# Side-chain replacements in a minibinder against pyridoxal phosphate homeostasis protein

The target is pyridoxal phosphate homeostasis protein from Erysipelotrichaceae.

Target sequence: MNHELIESLKTLKDVQVVAVSKKRTKEQIEEVAKAGLRVFGENRVQEFIDKYDPAYTWHIIGHLQTNKVKYIIGKVDLIESLDSLKLAKEIEKYAARQDLIQDVLVQIKISNDPMKTGLPYEEAEEFLKSLQAYPHIRVRGFMCVATHTDDMNLVAEEFENMHTLYKTMKTIYPTIDTLSMGMSHDYKIAIEHGANMVRIGTAIFE

Starting binder sequence: MEEVIRRLKELDRKMKAAGLQANMPGPDALLKLQAEAVGLSPEETVELFRKVGINPRKFSPAAIARKLEKYEASQ

Predicted starting complex, target first:
Amino acid sequence: MNHELIESLKTLKDVQVVAVSKKRTKEQIEEVAKAGLRVFGENRVQEFIDKYDPAYTWHIIGHLQTNKVKYIIGKVDLIESLDSLKLAKEIEKYAARQDLIQDVLVQIKISNDPMKTGLPYEEAEEFLKSLQAYPHIRVRGFMCVATHTDDMNLVAEEFENMHTLYKTMKTIYPTIDTLSMGMSHDYKIAIEHGANMVRIGTAIFE
Amino acid sequence: MEEVIRRLKELDRKMKAAGLQANMPGPDALLKLQAEAVGLSPEETVELFRKVGINPRKFSPAAIARKLEKYEASQ
Repeated sequence: MNHELIESLKTLKDVQVVAVSKKRTKEQIEEVAKAGLRVFGENRVQEFIDKYDPAYTWHIIGHLQTNKVKYIIGKVDLIESLDSLKLAKEIEKYAARQDLIQDVLVQIKISNDPMKTGLPYEEAEEFLKSLQAYPHIRVRGFMCVATHTDDMNLVAEEFENMHTLYKTMKTIYPTIDTLSMGMSHDYKIAIEHGANMVRIGTAIFE
Repeated sequence: MEEVIRRLKELDRKMKAAGLQANMPGPDALLKLQAEAVGLSPEETVELFRKVGINPRKFSPAAIARKLEKYEASQ
């Protein structure tokens, strides 16, 4: 556990830190929670279920298969990886059964890499409009994963484009208040360009 | 508790009339509306609903009223 980094992250103003807990034990999660970071992100549903503790705040941050949605509704506080209406419909179905409002972020494919996932940037406005048909989904904003590169000018440009989208959509949809971008390598740049939620994994736990 | 249920149902009707049914407010705004309706602070409102396992940020006023009715019927 990196105590120095955790103390630094706790000083961030108006930025929520998500401790990415994939491949970490319940004991490692408990130690990070005692140090003051109590919001955790998991990529895989089964791993999340095995580690779930209602004392913590939990996000799903990885690709979410429609057949796994039933296992997380009621336990997950934020789904950061919404990128299709098929997934949205499944979320609505299980949230409605529990009379629950499920918070989500829309994942945007900000990179030009054809192997990356997420909703195309230009489709974001129409997608948010379509989500209005789903009263048990509350759209809280956007998430992205920047291009993995040493070209920090490209990364900064990608984050600035996400910030423009965030600000524009916030003027239309008042529930938008979250821009989740930035990881261990680039979170400082992400914050400079408008991120208010960052996802940091190995650097916290090791 | 009957009065809390009545006030939440009234808030739900007002929200429907204002067109907020399909566009539920953000979690803190929703909590503030519910707290105002029941005559409590946000902190007192969270504590009131914690007793029955309800996070008021995650449920509409109508949904909370239904859950409270079920809780009362089980007492």

All structures and binding outcomes here are computed, and none is measured.

## Step 1: K58->W

Annotation for K58->W: probably a worse binder than the starting design, by prediction. In a binder loop, K58 forms a salt bridge with target D77 and packs against target L100. Tryptophan keeps the backbone-to-backbone hydrogen bond with target I101 but lies against target G74, K75 and D77. Trading a charge pair for such a bulky ring may be the cost. The starting design remains the incumbent.

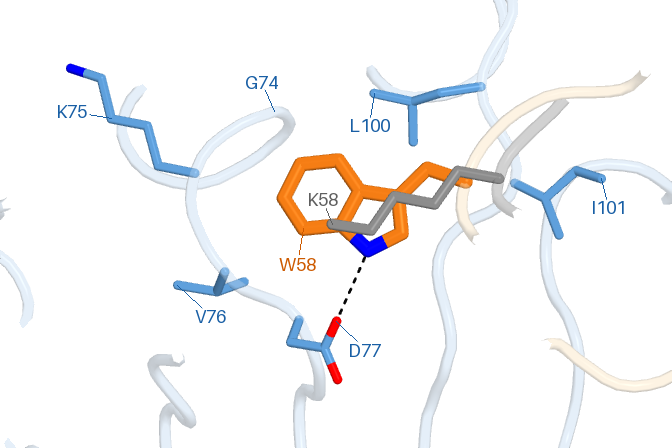
K58->W beside target G74, K75, D77 and I101, with the old side chain gray, the new one orange and target residues blue. Each close-up shows one of several predicted models, with close polar atoms joined by dashes; the text follows the consensus of the predictions, so the two can differ.

## Step 2: G26->D and P27->W

G26->D with P27->W yields a binder predicted to grip the target far less firmly than the incumbent. Binder P27, in helix 2, rests against target R138 and R140. The variant docks differently: W27 only grazes target R38, P54 and A55, and loop residue D26 finds no lasting partner. Glycine and proline may shape this turn, although their roles cannot be separated here. Both replacements are dropped.

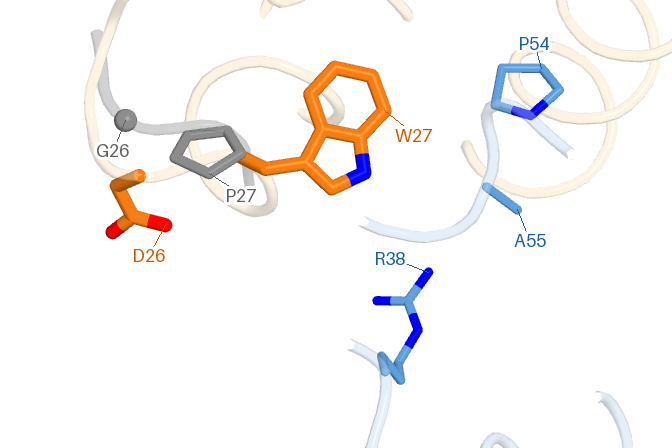
G26->D and P27->W near target R38, P54 and A55, with the incumbent overlaid on the variant's pose.

## Step 3: F59->R and A62->L

Assessed together, F59->R and A62->L give a binder that outperforms the incumbent in the model. Binder loop residue F59 lies against target D99 and L100. Arginine keeps the L100 contact and adds hydrogen bonds to the backbone of target Q98 and D99. Position 62, in helix 4, makes no stable target contact before or after.

Elsewhere, binder N23 gains hydrogen bonds to the backbone of target Y134 and P135 and packs against that proline, while binder M24 and K58 lose their packing with target I101 and L100, respectively. The new hydrogen bonds plausibly explain the gain, but neither replacement can claim it alone. Both carry forward.

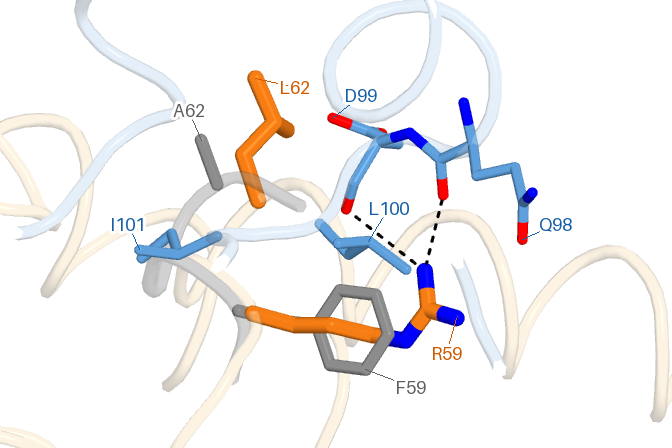
F59->R and A62->L with target Q98, D99, L100 and I101.

## Step 4: M24->L and A63->G

The short version for M24->L with A63->G: much worse predicted binding than the incumbent. Binder loop residue 24 moves from brushing target T175 to packing against target I101 and R138, but neighboring N23 loses its hold on target Y134 and P135. In helix 4, glycine gives up most of alanine's contact with target D99. The disturbed loop, a less stable helix or both could be responsible. Neither replacement is kept.

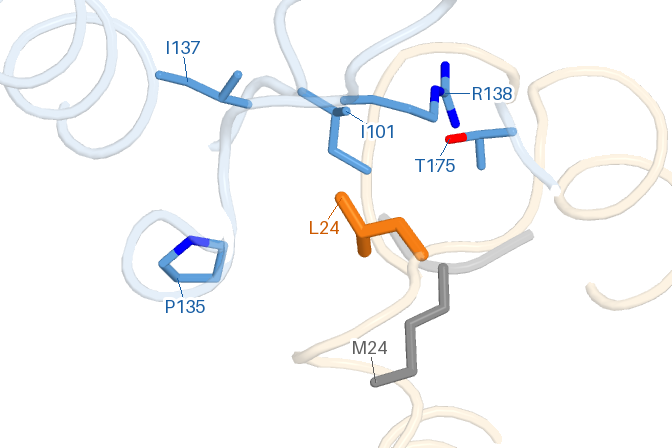
M24->L among target I101, P135, I137, R138 and T175.

## Step 5: L30->Q and K58->Y

According to the prediction, the variant with L30->Q and K58->Y binds far worse than the incumbent. Beforehand, binder K58 bonds with target D77, I101 and D103, while L30 in helix 2 only skims target I101 and R138. The variant cannot be placed reliably on the target, so there are no new contacts to interpret. The incumbent stays.

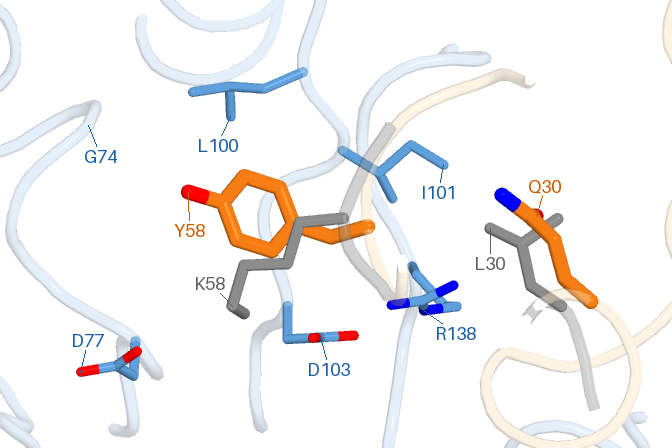
L30->Q and K58->Y overlaid on the incumbent's pose, near target D77, I101, D103 and R138.

## Step 6: Q21->R

Logged for Q21->R against the incumbent: predicted better. Glutamine in this binder loop hardly reaches target P135. Arginine packs against that proline and hydrogen-bonds to the backbone of target Q132, while binder N23 gains packing with target I101. The longer side chain probably suits the site by laying its hydrocarbon stem along the ring and offering its tip to a carbonyl. R21 carries forward.

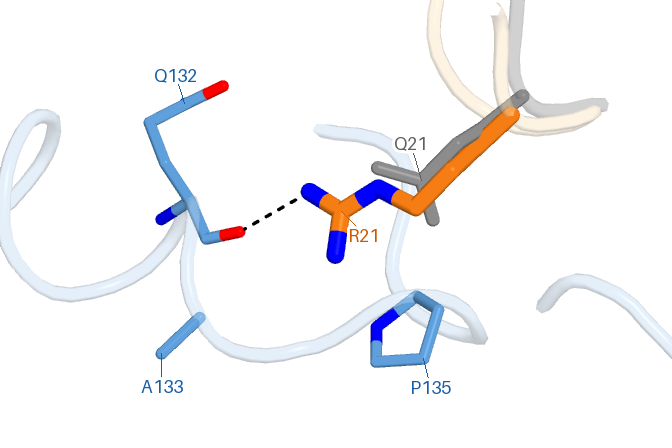
Q21->R beside target Q132, A133 and P135.

## Step 7: N23->F and R59->H

Annotation for N23->F with R59->H: probably a far worse binder than the incumbent, as modelled. Binder N23 hydrogen-bonds to the backbone of target Y134, P135 and I137. Phenylalanine has no polar group for this and settles against target L131, Q132, R138, V139 and Y173. Binder H59 retains only the packing with target L100, and binder R21 loses its contacts. New nonpolar contact seems a poor substitute for these hydrogen bonds, though either replacement may contribute. Both are discarded.

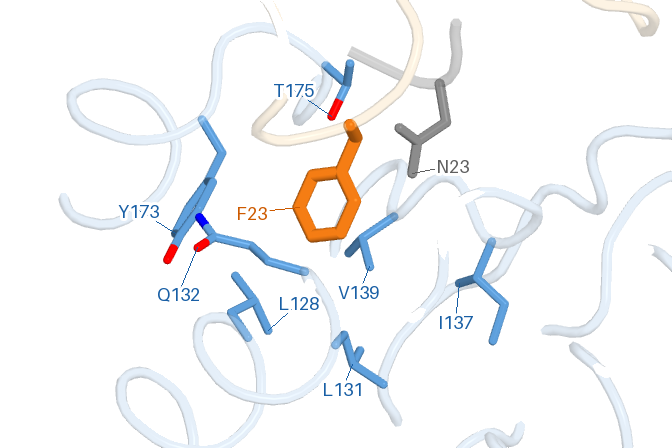
N23->F near target L131, Q132, V139 and Y173, with the incumbent overlaid on the variant's pose.

## Step 8: K58->R

K58->R yields a binder expected to grip the target about as firmly as the incumbent. Arginine preserves the salt bridge with target D77 and the backbone pairing with target I101. It adds contacts with target V76, L100 and Q102 and avoids lysine's closeness to the positive target R138, but loses the salt bridge with target D103. These changes may cancel. K58 stays.

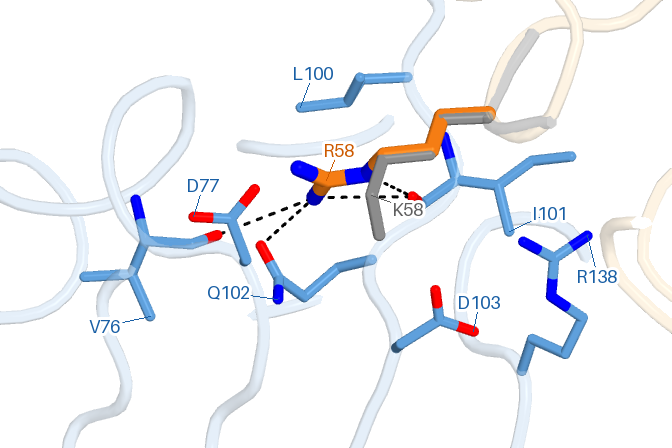
K58->R with target V76, D77, I101, Q102 and D103.

## Step 9: R21->W and L30->D

Assessed as a pair, R21->W and L30->D leave the binder far behind the incumbent in the prediction. No dependable pose emerges, so contacts cannot explain the result. Tryptophan removes the arginine that engages target Q132 and P135, and aspartate in place of leucine could destabilize binder helix 2. Neither is retained.

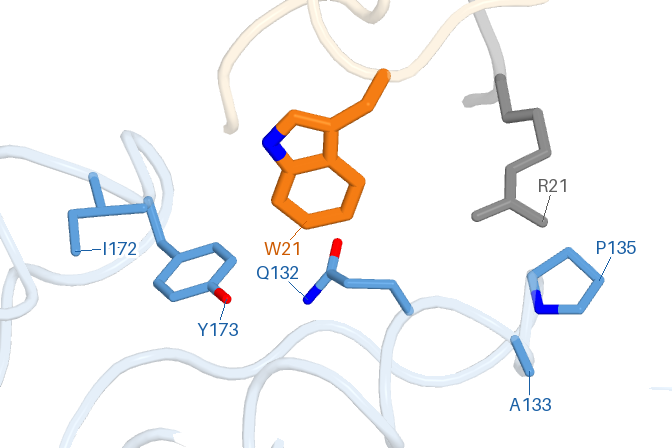
R21->W overlaid on the incumbent's pose, near target Q132, P135 and Y173.

## Step 10: K58->M and R66->W

The short version for K58->M with R66->W: computed binding is far worse than the incumbent's. Methionine keeps the backbone pairing with target I101 but cannot form lysine's salt bridges with target D77 and D103. In helix 4, W66 loses the salt bridge with target D99, and the pose shifts. Removing both positive charges opposite an acidic surface is a plausible cause. The incumbent stands.

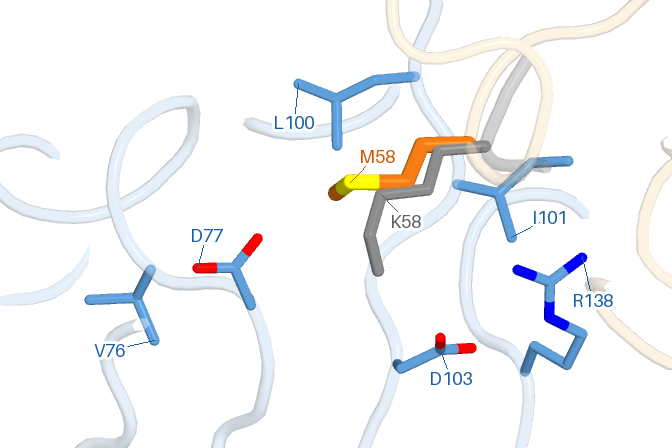
K58->M beside target D77, L100, I101 and D103.

## Step 11: R66->K

According to the prediction, the R66->K variant binds about as well as the incumbent. Lysine keeps the positive charge but only brushes target D99, where arginine forms a salt bridge. That bridge therefore looks dispensable, at least while the charge remains. R66 stays.

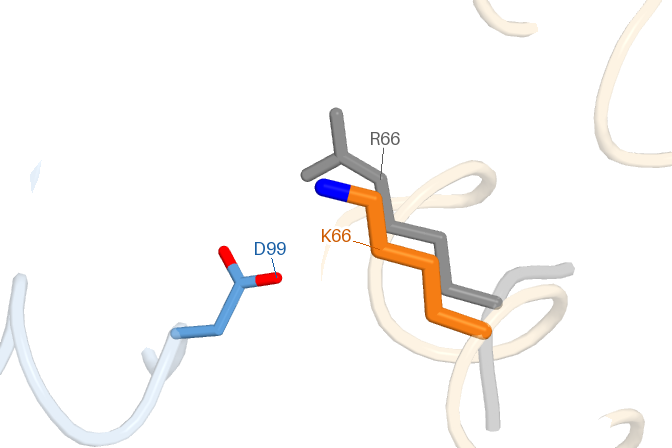
R66->K opposite target D99.

## Step 12: P25->F and R59->Y

Logged for P25->F with R59->Y against the incumbent: predicted better. In the incumbent, loop residue P25 only grazes target R138 and T175, whereas F25 hydrogen-bonds to R138 through its own backbone. Binder Y59 gives up arginine's hydrogen bonds and lies against target D99 and L100.

Binder K58 regains packing with target L100 but loses its bonds to target D103 and the D77 backbone, and binder N23 slips off target I101. Replacing proline may let the loop present its backbone more favorably, but neither replacement is tested alone. Both carry forward.

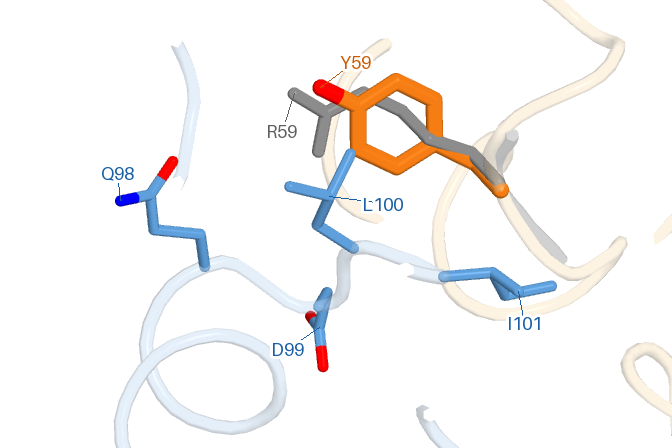
R59->Y with target Q98, D99, L100 and I101.

## Step 13: Y59->L

Annotation for Y59->L: probably a neutral change from the incumbent, by prediction. Leucine loses the ring's packing against target D99 and L100 and makes only glancing contact. Binder K58 leaves target L100 and recovers its bonds to target D103 and the D77 backbone, which may compensate. Y59 stays.

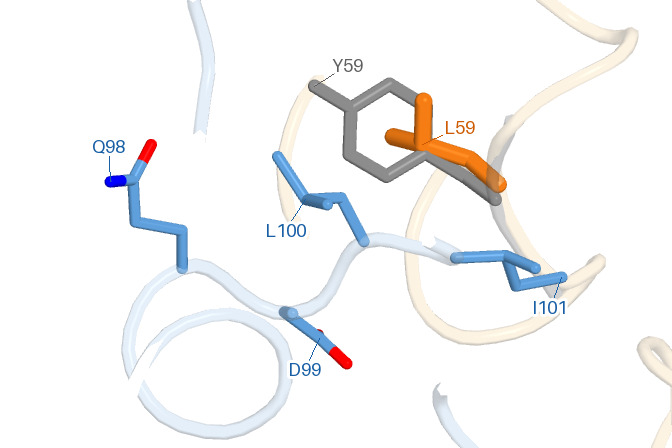
Y59->L beside target D99, L100 and I101.

## Step 14: L30->W and K58->N

L30->W with K58->N yields a binder modelled to grip the target less firmly than the incumbent. Asparagine hydrogen-bonds to target I101 and D103 but lacks lysine's salt bridge with target D77 and its packing with target L100. Binder W30 only skims target R138. The shorter, neutral residue at 58 or the added bulk in helix 2 could account for the loss. Both are dropped.

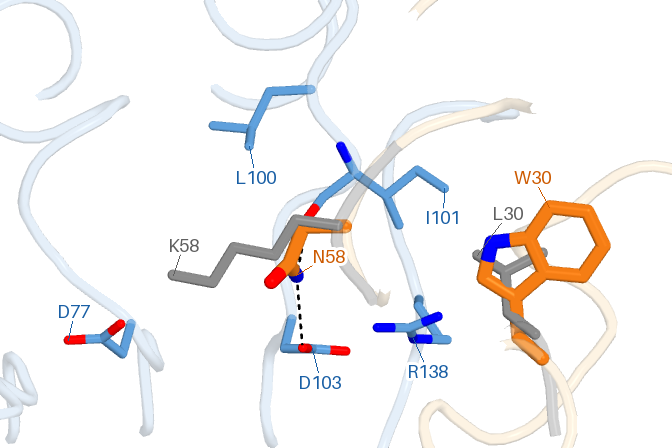
L30->W and K58->N with target D77, I101, D103 and R138.

## Step 15: F25->W and K58->R

Assessed together, F25->W and K58->R give a binder predicted to perform like the incumbent. Binder W25 keeps the backbone hydrogen bond to target R138, and its larger ring adds no lasting contact. Binder R58 preserves lysine's interactions and adds hydrogen bonds to target V76 and Q102, again without evident benefit. Neither is adopted.

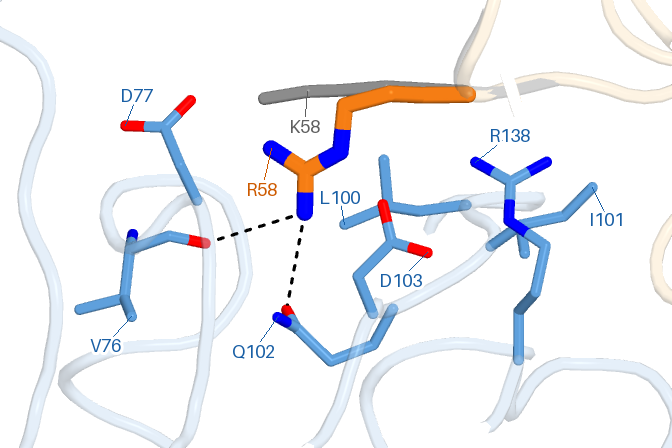
K58->R among target V76, D77, L100, I101 and Q102.

## Step 16: K58->F and Y59->E

The short version for K58->F with Y59->E: likely no change from the incumbent's predicted binding. Binder F58 loses the salt bridge with target D77, rests against target D103 and keeps the backbone pairing with target I101. Binder E59 hardly meets target D99 and L100, while binder K67 gains a hydrogen bond to the backbone of target Q98. The new contacts may offset the losses, so a charge at 58 appears not to be essential. The incumbent is unchanged.

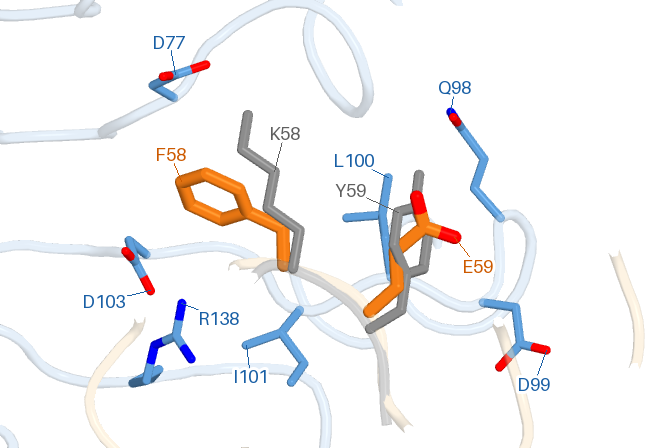
K58->F and Y59->E with target D77, D99, L100, I101 and D103.

## Step 17: A17->K and Y59->E

According to the prediction, the variant with A17->K and Y59->E binds much as the incumbent does. Position 17, in binder helix 1, has no lasting target contact with either side chain. Glutamate at 59 loses the packing with target D99 but keeps that with L100, while binder K58 shifts from target L100 toward D77. Even an acid seems tolerated at 59. Neither replacement is kept.

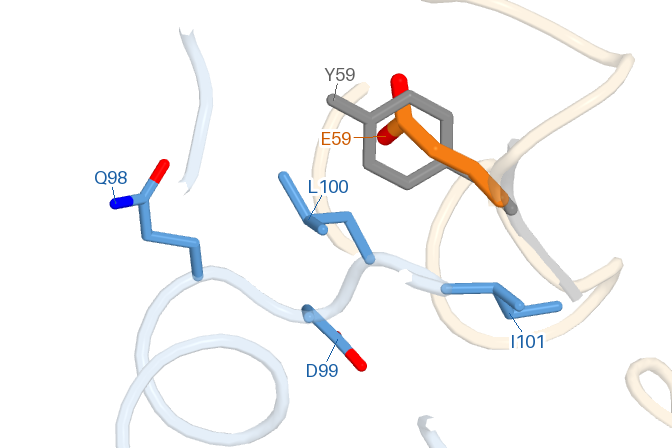
Y59->E near target Q98, D99 and L100.

## Step 18: Y59->F and L62->K

Logged for Y59->F with L62->K against the incumbent: predicted about equivalent. Phenylalanine lies against target D99 and L100 as tyrosine does, suggesting that the hydroxyl adds little. Binder position 62 still has no regular partner on the target. The incumbent stays.

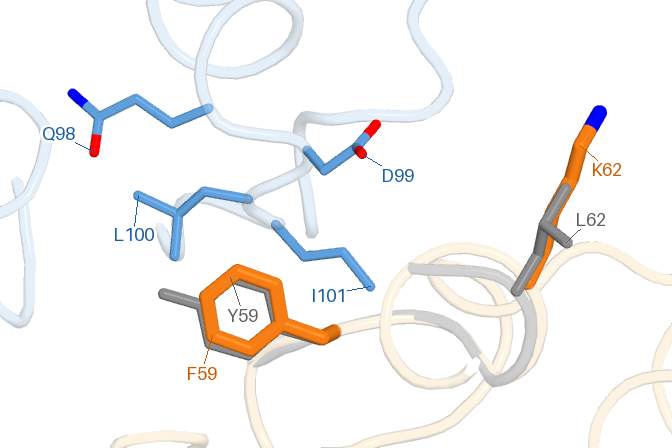
Y59->F and L62->K with target Q98, D99, L100 and I101.

## The final design

The best design is the incumbent from step 12, which differs from the start by Q21->R, P25->F, F59->Y and A62->L. It is predicted to bind far better than the starting design, and its interface is modelled with confidence.

Final binder sequence: MEEVIRRLKELDRKMKAAGLRANMFGPDALLKLQAEAVGLSPEETVELFRKVGINPRKYSPLAIARKLEKYEASQ

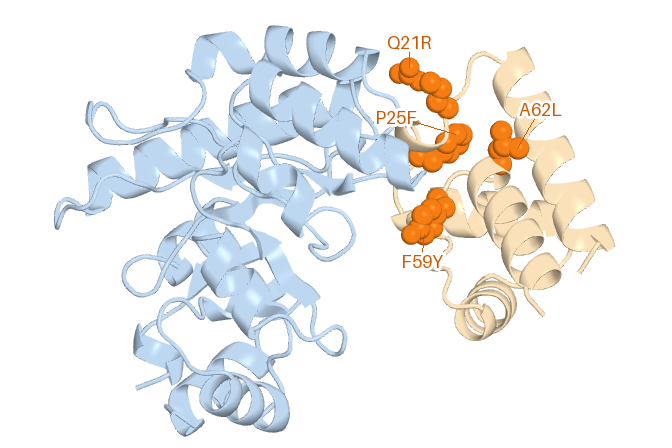
The whole final complex, with the target pale blue, the binder pale orange and side chains that differ from the start as orange spheres.

## What the predictions favor

The predictions favor a binder loop that hydrogen-bonds to exposed target backbone between Q132 and I137. Arginine at binder position 21, the only replacement to help on its own, reaches target Q132 and covers P135. Asparagine at 23 offers a small polar amide to target Y134, P135 and I137. Binder F25 and R57 hold target R138 through their backbones, with tryptophan also tolerated at 25, and binder P27 rests against target R138 and R140.

At binder position 58, the backbone pairs with target I101, and lysine or arginine suits the nearby target D77. Tryptophan there is unfavorable, and tyrosine, methionine and asparagine appear only in losing pairs, although phenylalanine is tolerated alongside E59. Position 59 is permissive: an aromatic ring covers target D99 and L100, but variants with leucine or glutamate fare similarly. Binder A63 and a positive residue at 66 face target D99, while positions 17 and 62 make no lasting contact.

The changes to avoid are those seen in the largest predicted losses: disturbing binder N23 and its hydrogen bonds, replacing the G26 and P27 turn, putting a polar residue at L30, or removing the positive charges at 58 and 66 together. Each comes from a double replacement, so the share owed to any single position remains uncertain.